Tuning a helical minibinder against a bacterial winged helix-turn-helix regulator

The surface that the binder covered was a largely helical face of a bacterial winged helix-turn-helix transcriptional regulator, where leucine and isoleucine side chains lay among acidic and basic ones. The binder was a miniprotein of 68 residues. All structures and effects on binding described here came from computation, and none was measured.

Target sequence: MKVKDNCWCNKQASEEILELESFLKIIADKNRLRIVCFLDKKGETCVCDIFKNLELSQNLTSHHLKKLRDAFLLDERKEGVFVFYSINRREFKKQEDLLRKIILNKK

Starting binder sequence: QSAERDRLKDLLPKFLAARFAQERRLREEQGEEPGGLSYFRLYEEVAEQDPEFAERFRRRYEREEAAQ

Backbone model:
């Protein structure tokens, strides 16, 4: 099956490669990576604490948080006037599984 | 093989080098544990299978450390 499935798997692999490429481009930005690393350690955190702890401007922080949210890498929760963000661990696990599948030929 | 796979070969070491450099900076605060998104084992597995990846990672990690 592997030899003949190469044409069919190549189409699926191309789509998975493009998805993984998009993920890596989004997460490789310096400020977005800092946000992800911070949330990974701290857990769910409000926007104010995020930009204060990272010493980023409020506007820049909100911009990156929205990009990460729109890419499904963060979950957003509103509580009153506060907005909280946390890692979407399911999506990150999915991307790690794609990395292993594509780069390491693992299932 | 494909151009897409070649781009991944460039993007992955860039991401991992930046990620590990950031983790090192945070760990300098003694006693902090890594979060649940750990990539060290993935790095080891890829580097073992692909020496060119390991070299690309090393070069980018040095660049990340120089940028401070």

In the starting model, the binder's first helix ran along the target from I17 to K41. A loop then crossed the target's D40, and a second helix lay against target residues L99 to K106. Each variant was built from the best design so far, called the parent sequence, and compared with it.

The first variant combined R5K in the first helix with Q49E in the second, and computed binding went down. Binder R5 had only grazed the target's I17 and I102, whereas the lysine rested against I17. Position 49 remained at the fringe of the target's L104 with either side chain. These small shifts did not explain the loss, and neither mutation could be blamed individually. Both were dropped.

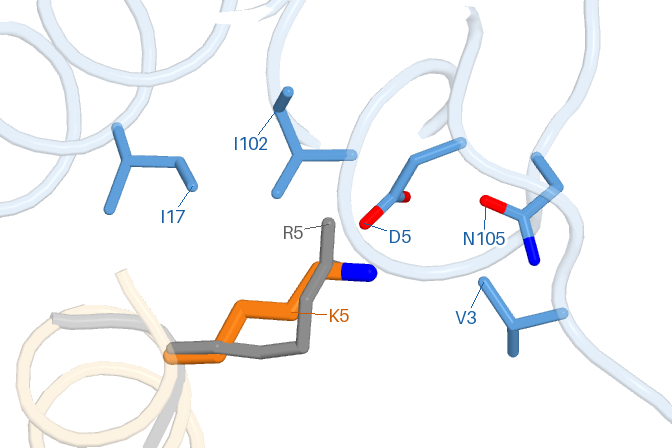
R5K near target residues I17, I102 and N105, with the old side chain in gray, the new one in orange and the target's residues in blue. Throughout, dashed lines are the polar contacts of just the one model drawn; the discussion ignores those that don't recur across predictions.

The loop mutation L37F was predicted to diminish binding greatly. The binder's leucine had nestled against target residues D40, I87 and F92 while its backbone formed a hydrogen bond to D40. Phenylalanine kept no stable contact there. Elsewhere, the binder's R19 lost its salt bridge to D40, and its L12 and L42 lost contact with the target's L99 and R100, respectively. The larger, rigid ring probably did not fit the leucine's niche and disturbed the neighboring interface, so leucine was kept.

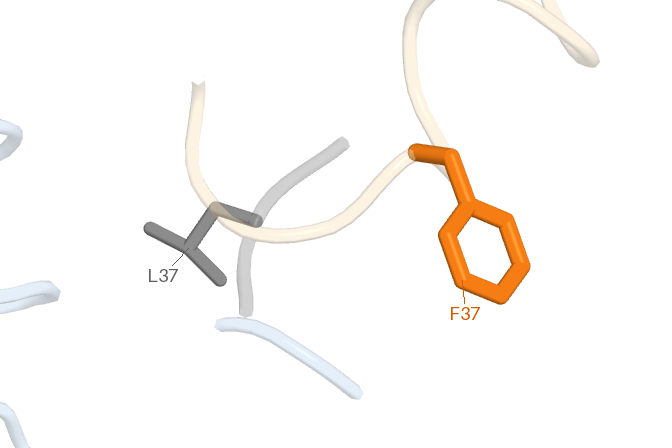
L37F, with the earlier binder laid onto the new pose and no target residue near enough to be drawn.

With R7V in the first helix, predicted affinity decreased. The arginine had lain along the target's E21 and formed a salt bridge with it, but the short, uncharged valine hardly reached that residue. Binder Q49 gained contact with the target's L104, while E4 lost the target's L18, and L12 and V46 lost its I103. The likeliest cause was the missing charge pair, perhaps compounded by looser packing. The parent sequence was retained.

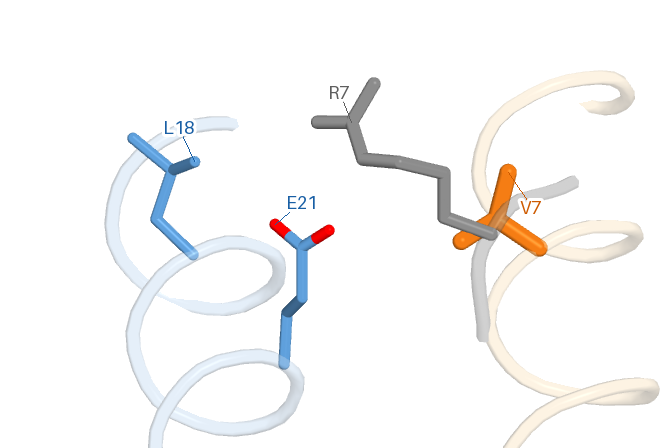
R7V beside target residues L18 and E21.

L8A, at the next position, made computed binding fall sharply. Leucine had filled the space against the target's I17, L20 and E21, and with alanine the binder could not be placed reliably on the target. Alanine suits a helix well, so the loss of nonpolar bulk was a more plausible explanation than damage to the helix itself. The mutation was discarded.

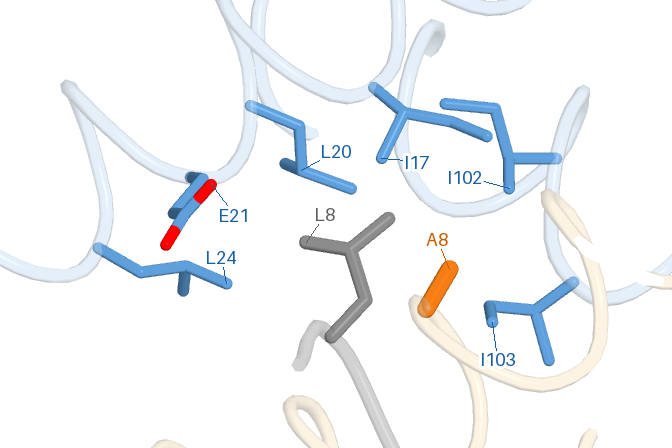
L8A among target residues I17, L20, E21, L24, I102 and I103.

R41E reversed a charge in the second helix, and the variant was predicted to bind more weakly. A glutamate near the target's R100 might have seemed attractive, but both the old and new side chains merely brushed that arginine, and no salt bridge formed. The contacts offered no explanation for the decline. Arginine stayed.

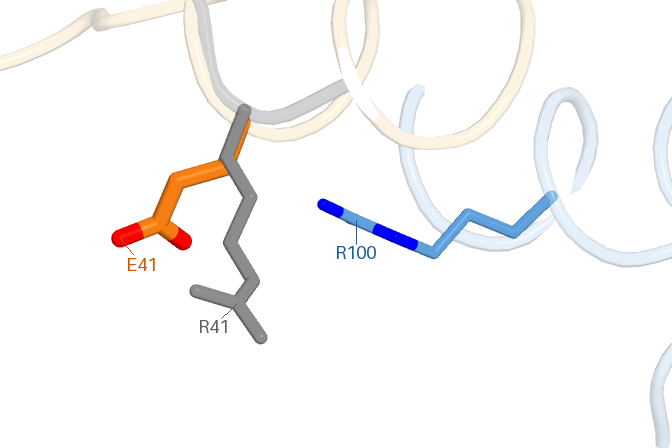
R41E near the target's R100.

One turn further along, E45P was expected to hurt binding severely. The glutamate had formed salt bridges with the target's R100 and K106 and leaned against L104. The proline variant gave no dependable model of the complex. Proline removes the negative charge and also lacks the backbone hydrogen that a helix needs, so lost charge pairing, a distorted helix or both could have been responsible. It was not adopted.

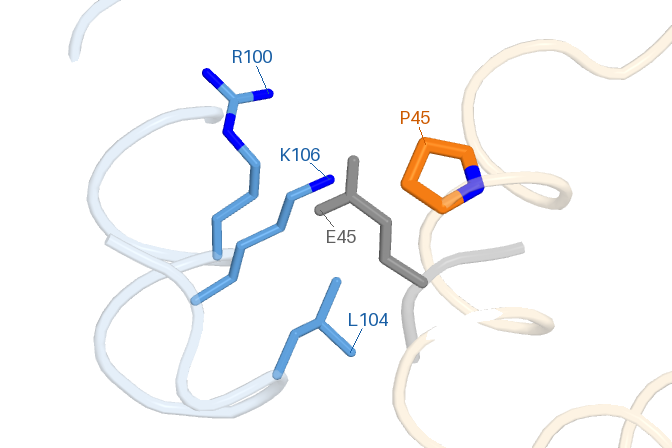
E45P with target residues R100, L104 and K106.

The next variant carried L8H, and predicted affinity decreased steeply. As with alanine, no credible bound arrangement emerged to replace the leucine's contacts with the target's I17, L20 and E21. Histidine has considerable bulk but is flat and polar. Together, the two substitutions suggested that this site needed a side chain both sizable and hydrophobic, and L8 was kept.

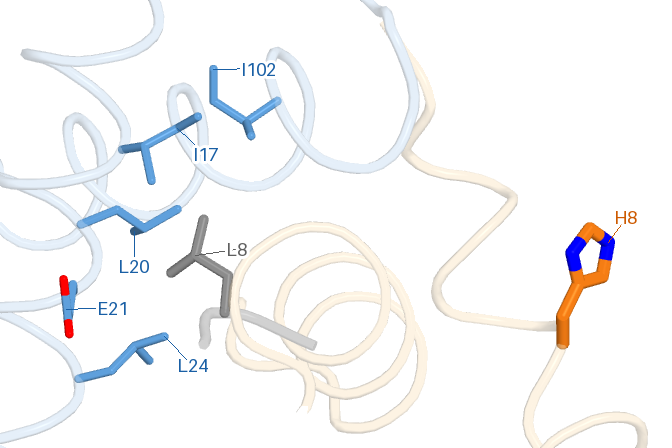
L8H, laid onto the earlier design's pose, with target residues I17, L20, E21, L24 and I102.

E4R and E45R were then introduced together, one in each helix, and computed binding went down by a wide margin. Binder E4 had rested on the target's I17 and L18, and E45 had paired with its R100 and K106. The variant's position on the target was too uncertain for new contacts to be assigned. Arginine at position 45 would be expected to repel those basic partners, although its share of the loss could not be separated from that of E4R. Neither was carried forward.

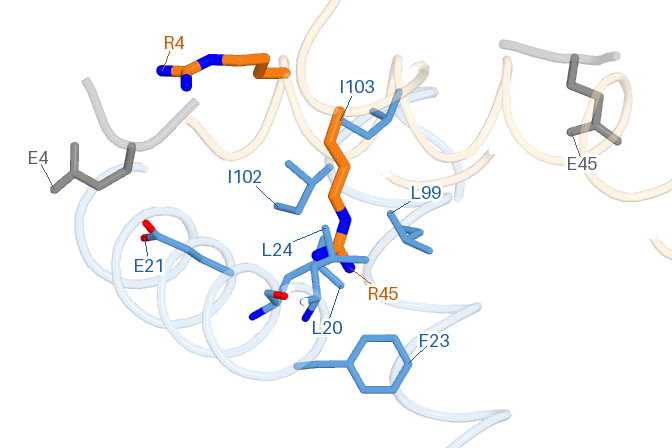
E45R and E4R, laid onto the earlier design's pose, with target residues including L20, E21, L24, L99 and I103.

Another pair, F15R in the first helix and L37G in the loop, was predicted to diminish binding drastically. Binder F15 had covered the target's L24 and I27, and L37 had sat against its D40, I87 and F92. Again the model yielded no trustworthy complex. Arginine would bring a charge onto a greasy patch, while glycine would vacate the leucine's niche and loosen the loop. Either might have sufficed, and the starting design remained the parent sequence.

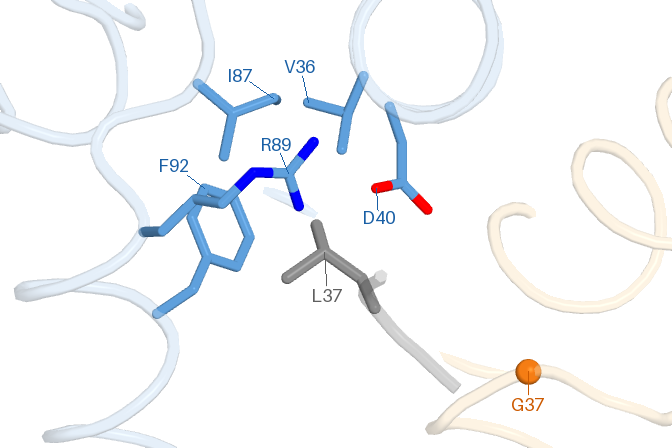
L37G, laid onto the earlier design's pose, with target residues V36, D40, I87, R89 and F92.

A18L, in the first helix, was predicted to boost binding. Alanine had scarcely reached the target's L33, whereas leucine lay against A28, D29, K30 and L33. Its neighbors also engaged more fully: binder K14 now met the target's A28, and F15 added A28 and L33. The larger nonpolar side chain apparently filled unused space and seated this stretch of helix more closely. This variant became the parent sequence.

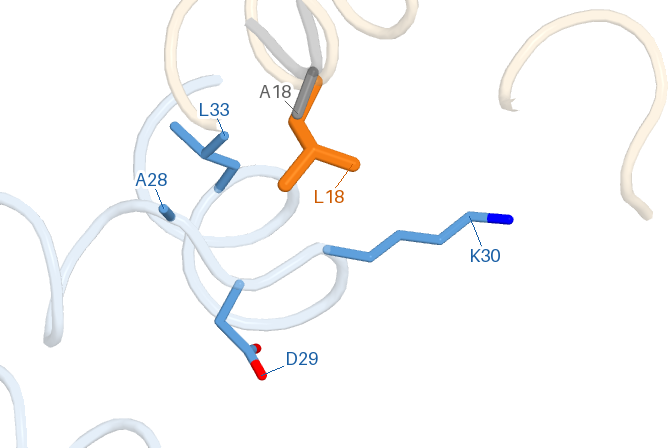
A18L against target residues A28, D29, K30 and L33.

On that background, K14E left computed binding essentially unchanged. The lysine had rested on the target's A28, which the glutamate only skimmed, and a salt bridge appeared elsewhere between binder E64 and target K30. The gain may have offset the loss, or neither may have mattered much. With no clear advantage to the change, lysine was retained.

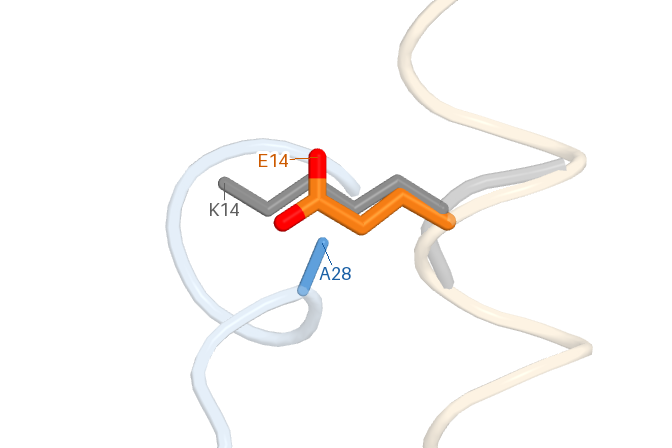
K14E beside the target's A28.

R5K, this time alone, decreased predicted affinity. In the current parent sequence's model, the arginine donated a hydrogen bond to the backbone of the target's I102. The shorter lysine lost this bond and only glanced off I17 and N105, which plausibly accounted for the decline in this setting. The mutation was set aside.

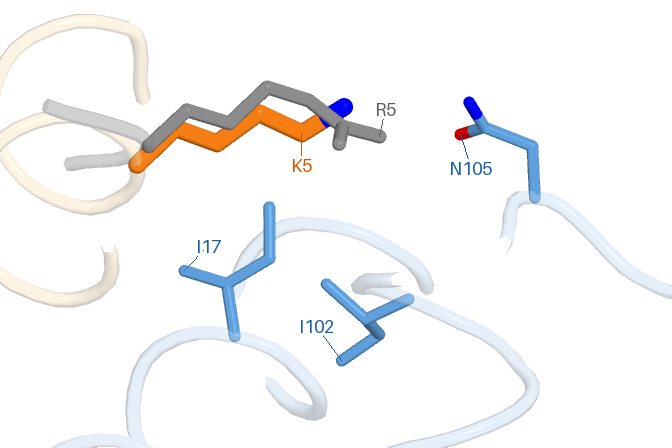
R5K near target residues I17, I102 and N105.

The variant with Q22E, further along the first helix, was predicted to bind more tightly. Glutamine and glutamate both lay against the target's R34 and C37, and the new interaction was a distant salt bridge between binder E32 and target K42. A negative charge beside R34 may have been electrostatically favorable, although no direct salt bridge to it appeared. Q22E joined A18L in the parent sequence.

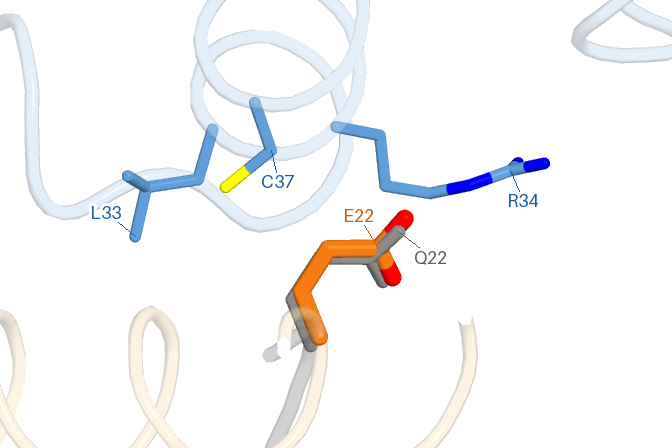
Q22E with target residues L33, R34 and C37.

Y39F removed a single hydroxyl group from the binder's loop, and computed binding dropped heavily. Both rings made only marginal contact with the target's F92, so the interface did not account for the result. The hydroxyl may have supported the binder's own structure, but that remained conjecture. Tyrosine was kept.

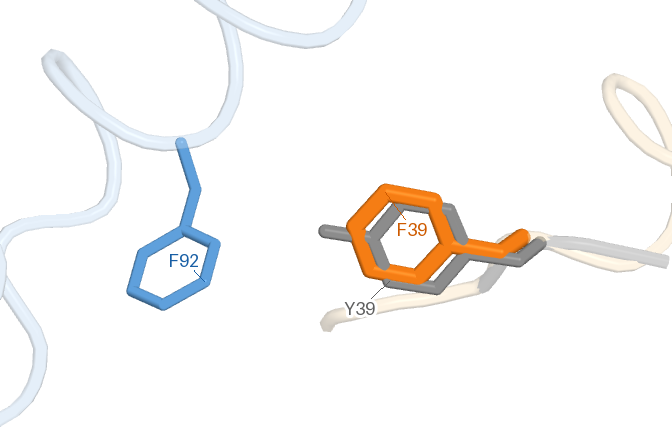
Y39F near the target's F92.

When R5K was made in the parent sequence containing A18L and Q22E, predicted affinity stayed about the same. Here the arginine only grazed the target's I17 and I102, and the lysine had no lasting contact. The backbone hydrogen bond was absent from this parent's model, so there may have been little to lose. The effect of R5K thus seemed to depend on its background, and arginine remained.

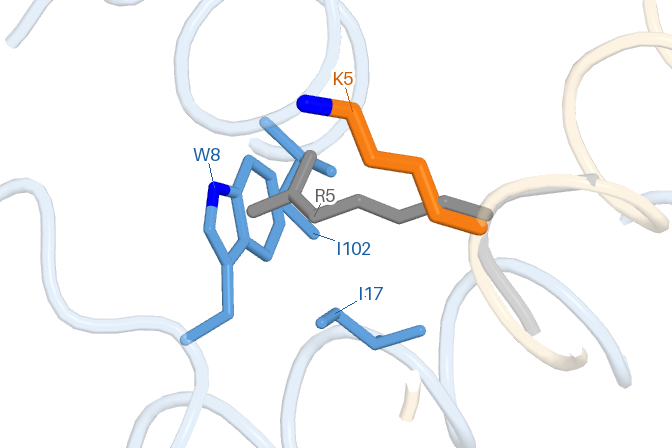
R5K with target residues W8, I17 and I102.

R19K in the first helix was combined with G36R in the loop, and computed binding went up. Lysine preserved the old arginine's contacts with the target's L33 and C37 but gave up its salt bridge to D40. At position 36, the backbone hydrogen bond to D40 persisted, and the new arginine lay against the target's R89 despite their like charges. Binder E32 lost contact with the target's K41 and its salt bridge to K42. Added packing against R89 may have outweighed these costs, but neither mutation was tested alone. Both were retained.

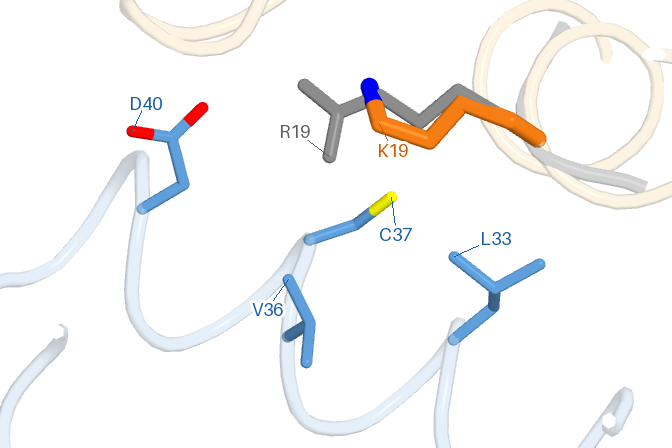
R19K with target residues L33, V36, C37 and D40.

This variant was the best overall, carrying A18L, R19K, Q22E and G36R. It was predicted to bind much more tightly than the starting design, and its interface was modelled with confidence.

Final binder sequence: QSAERDRLKDLLPKFLALKFAEERRLREEQGEEPGRLSYFRLYEEVAEQDPEFAERFRRRYEREEAAQ

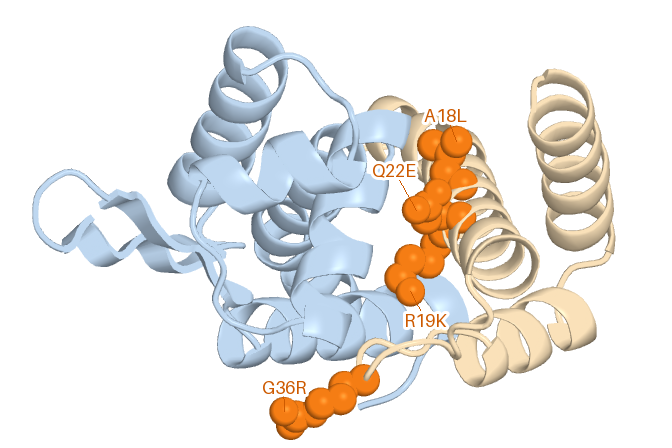
The final complex, with the target in pale blue, the binder in pale orange and the side chains that differ from the start as orange spheres.

For this target, the predictions favored well-fitted hydrophobic side chains at the heart of the interface: binder L8 against the target's L20 and E21, L18 against A28 to L33, and L37 against D40, I87 and F92. Binder L11, L12, F15, L42 and V46 completed the nonpolar surface, although none was varied alone. Around that core, they favored a basic residue at position 7 for the target's E21, an acidic one at 45 for its R100 and K106, and glutamate at 22 beside its R34. The loop's backbone held the target's D40, and K19 and R36 were supported only as a pair.

The models argued against a small or polar residue at binder position 8, phenylalanine at 37, valine at 7 and proline at 45. They also favored leaving Y39 and R41 in place, and gave no reason to replace R5, even though these residues had little contact with the target.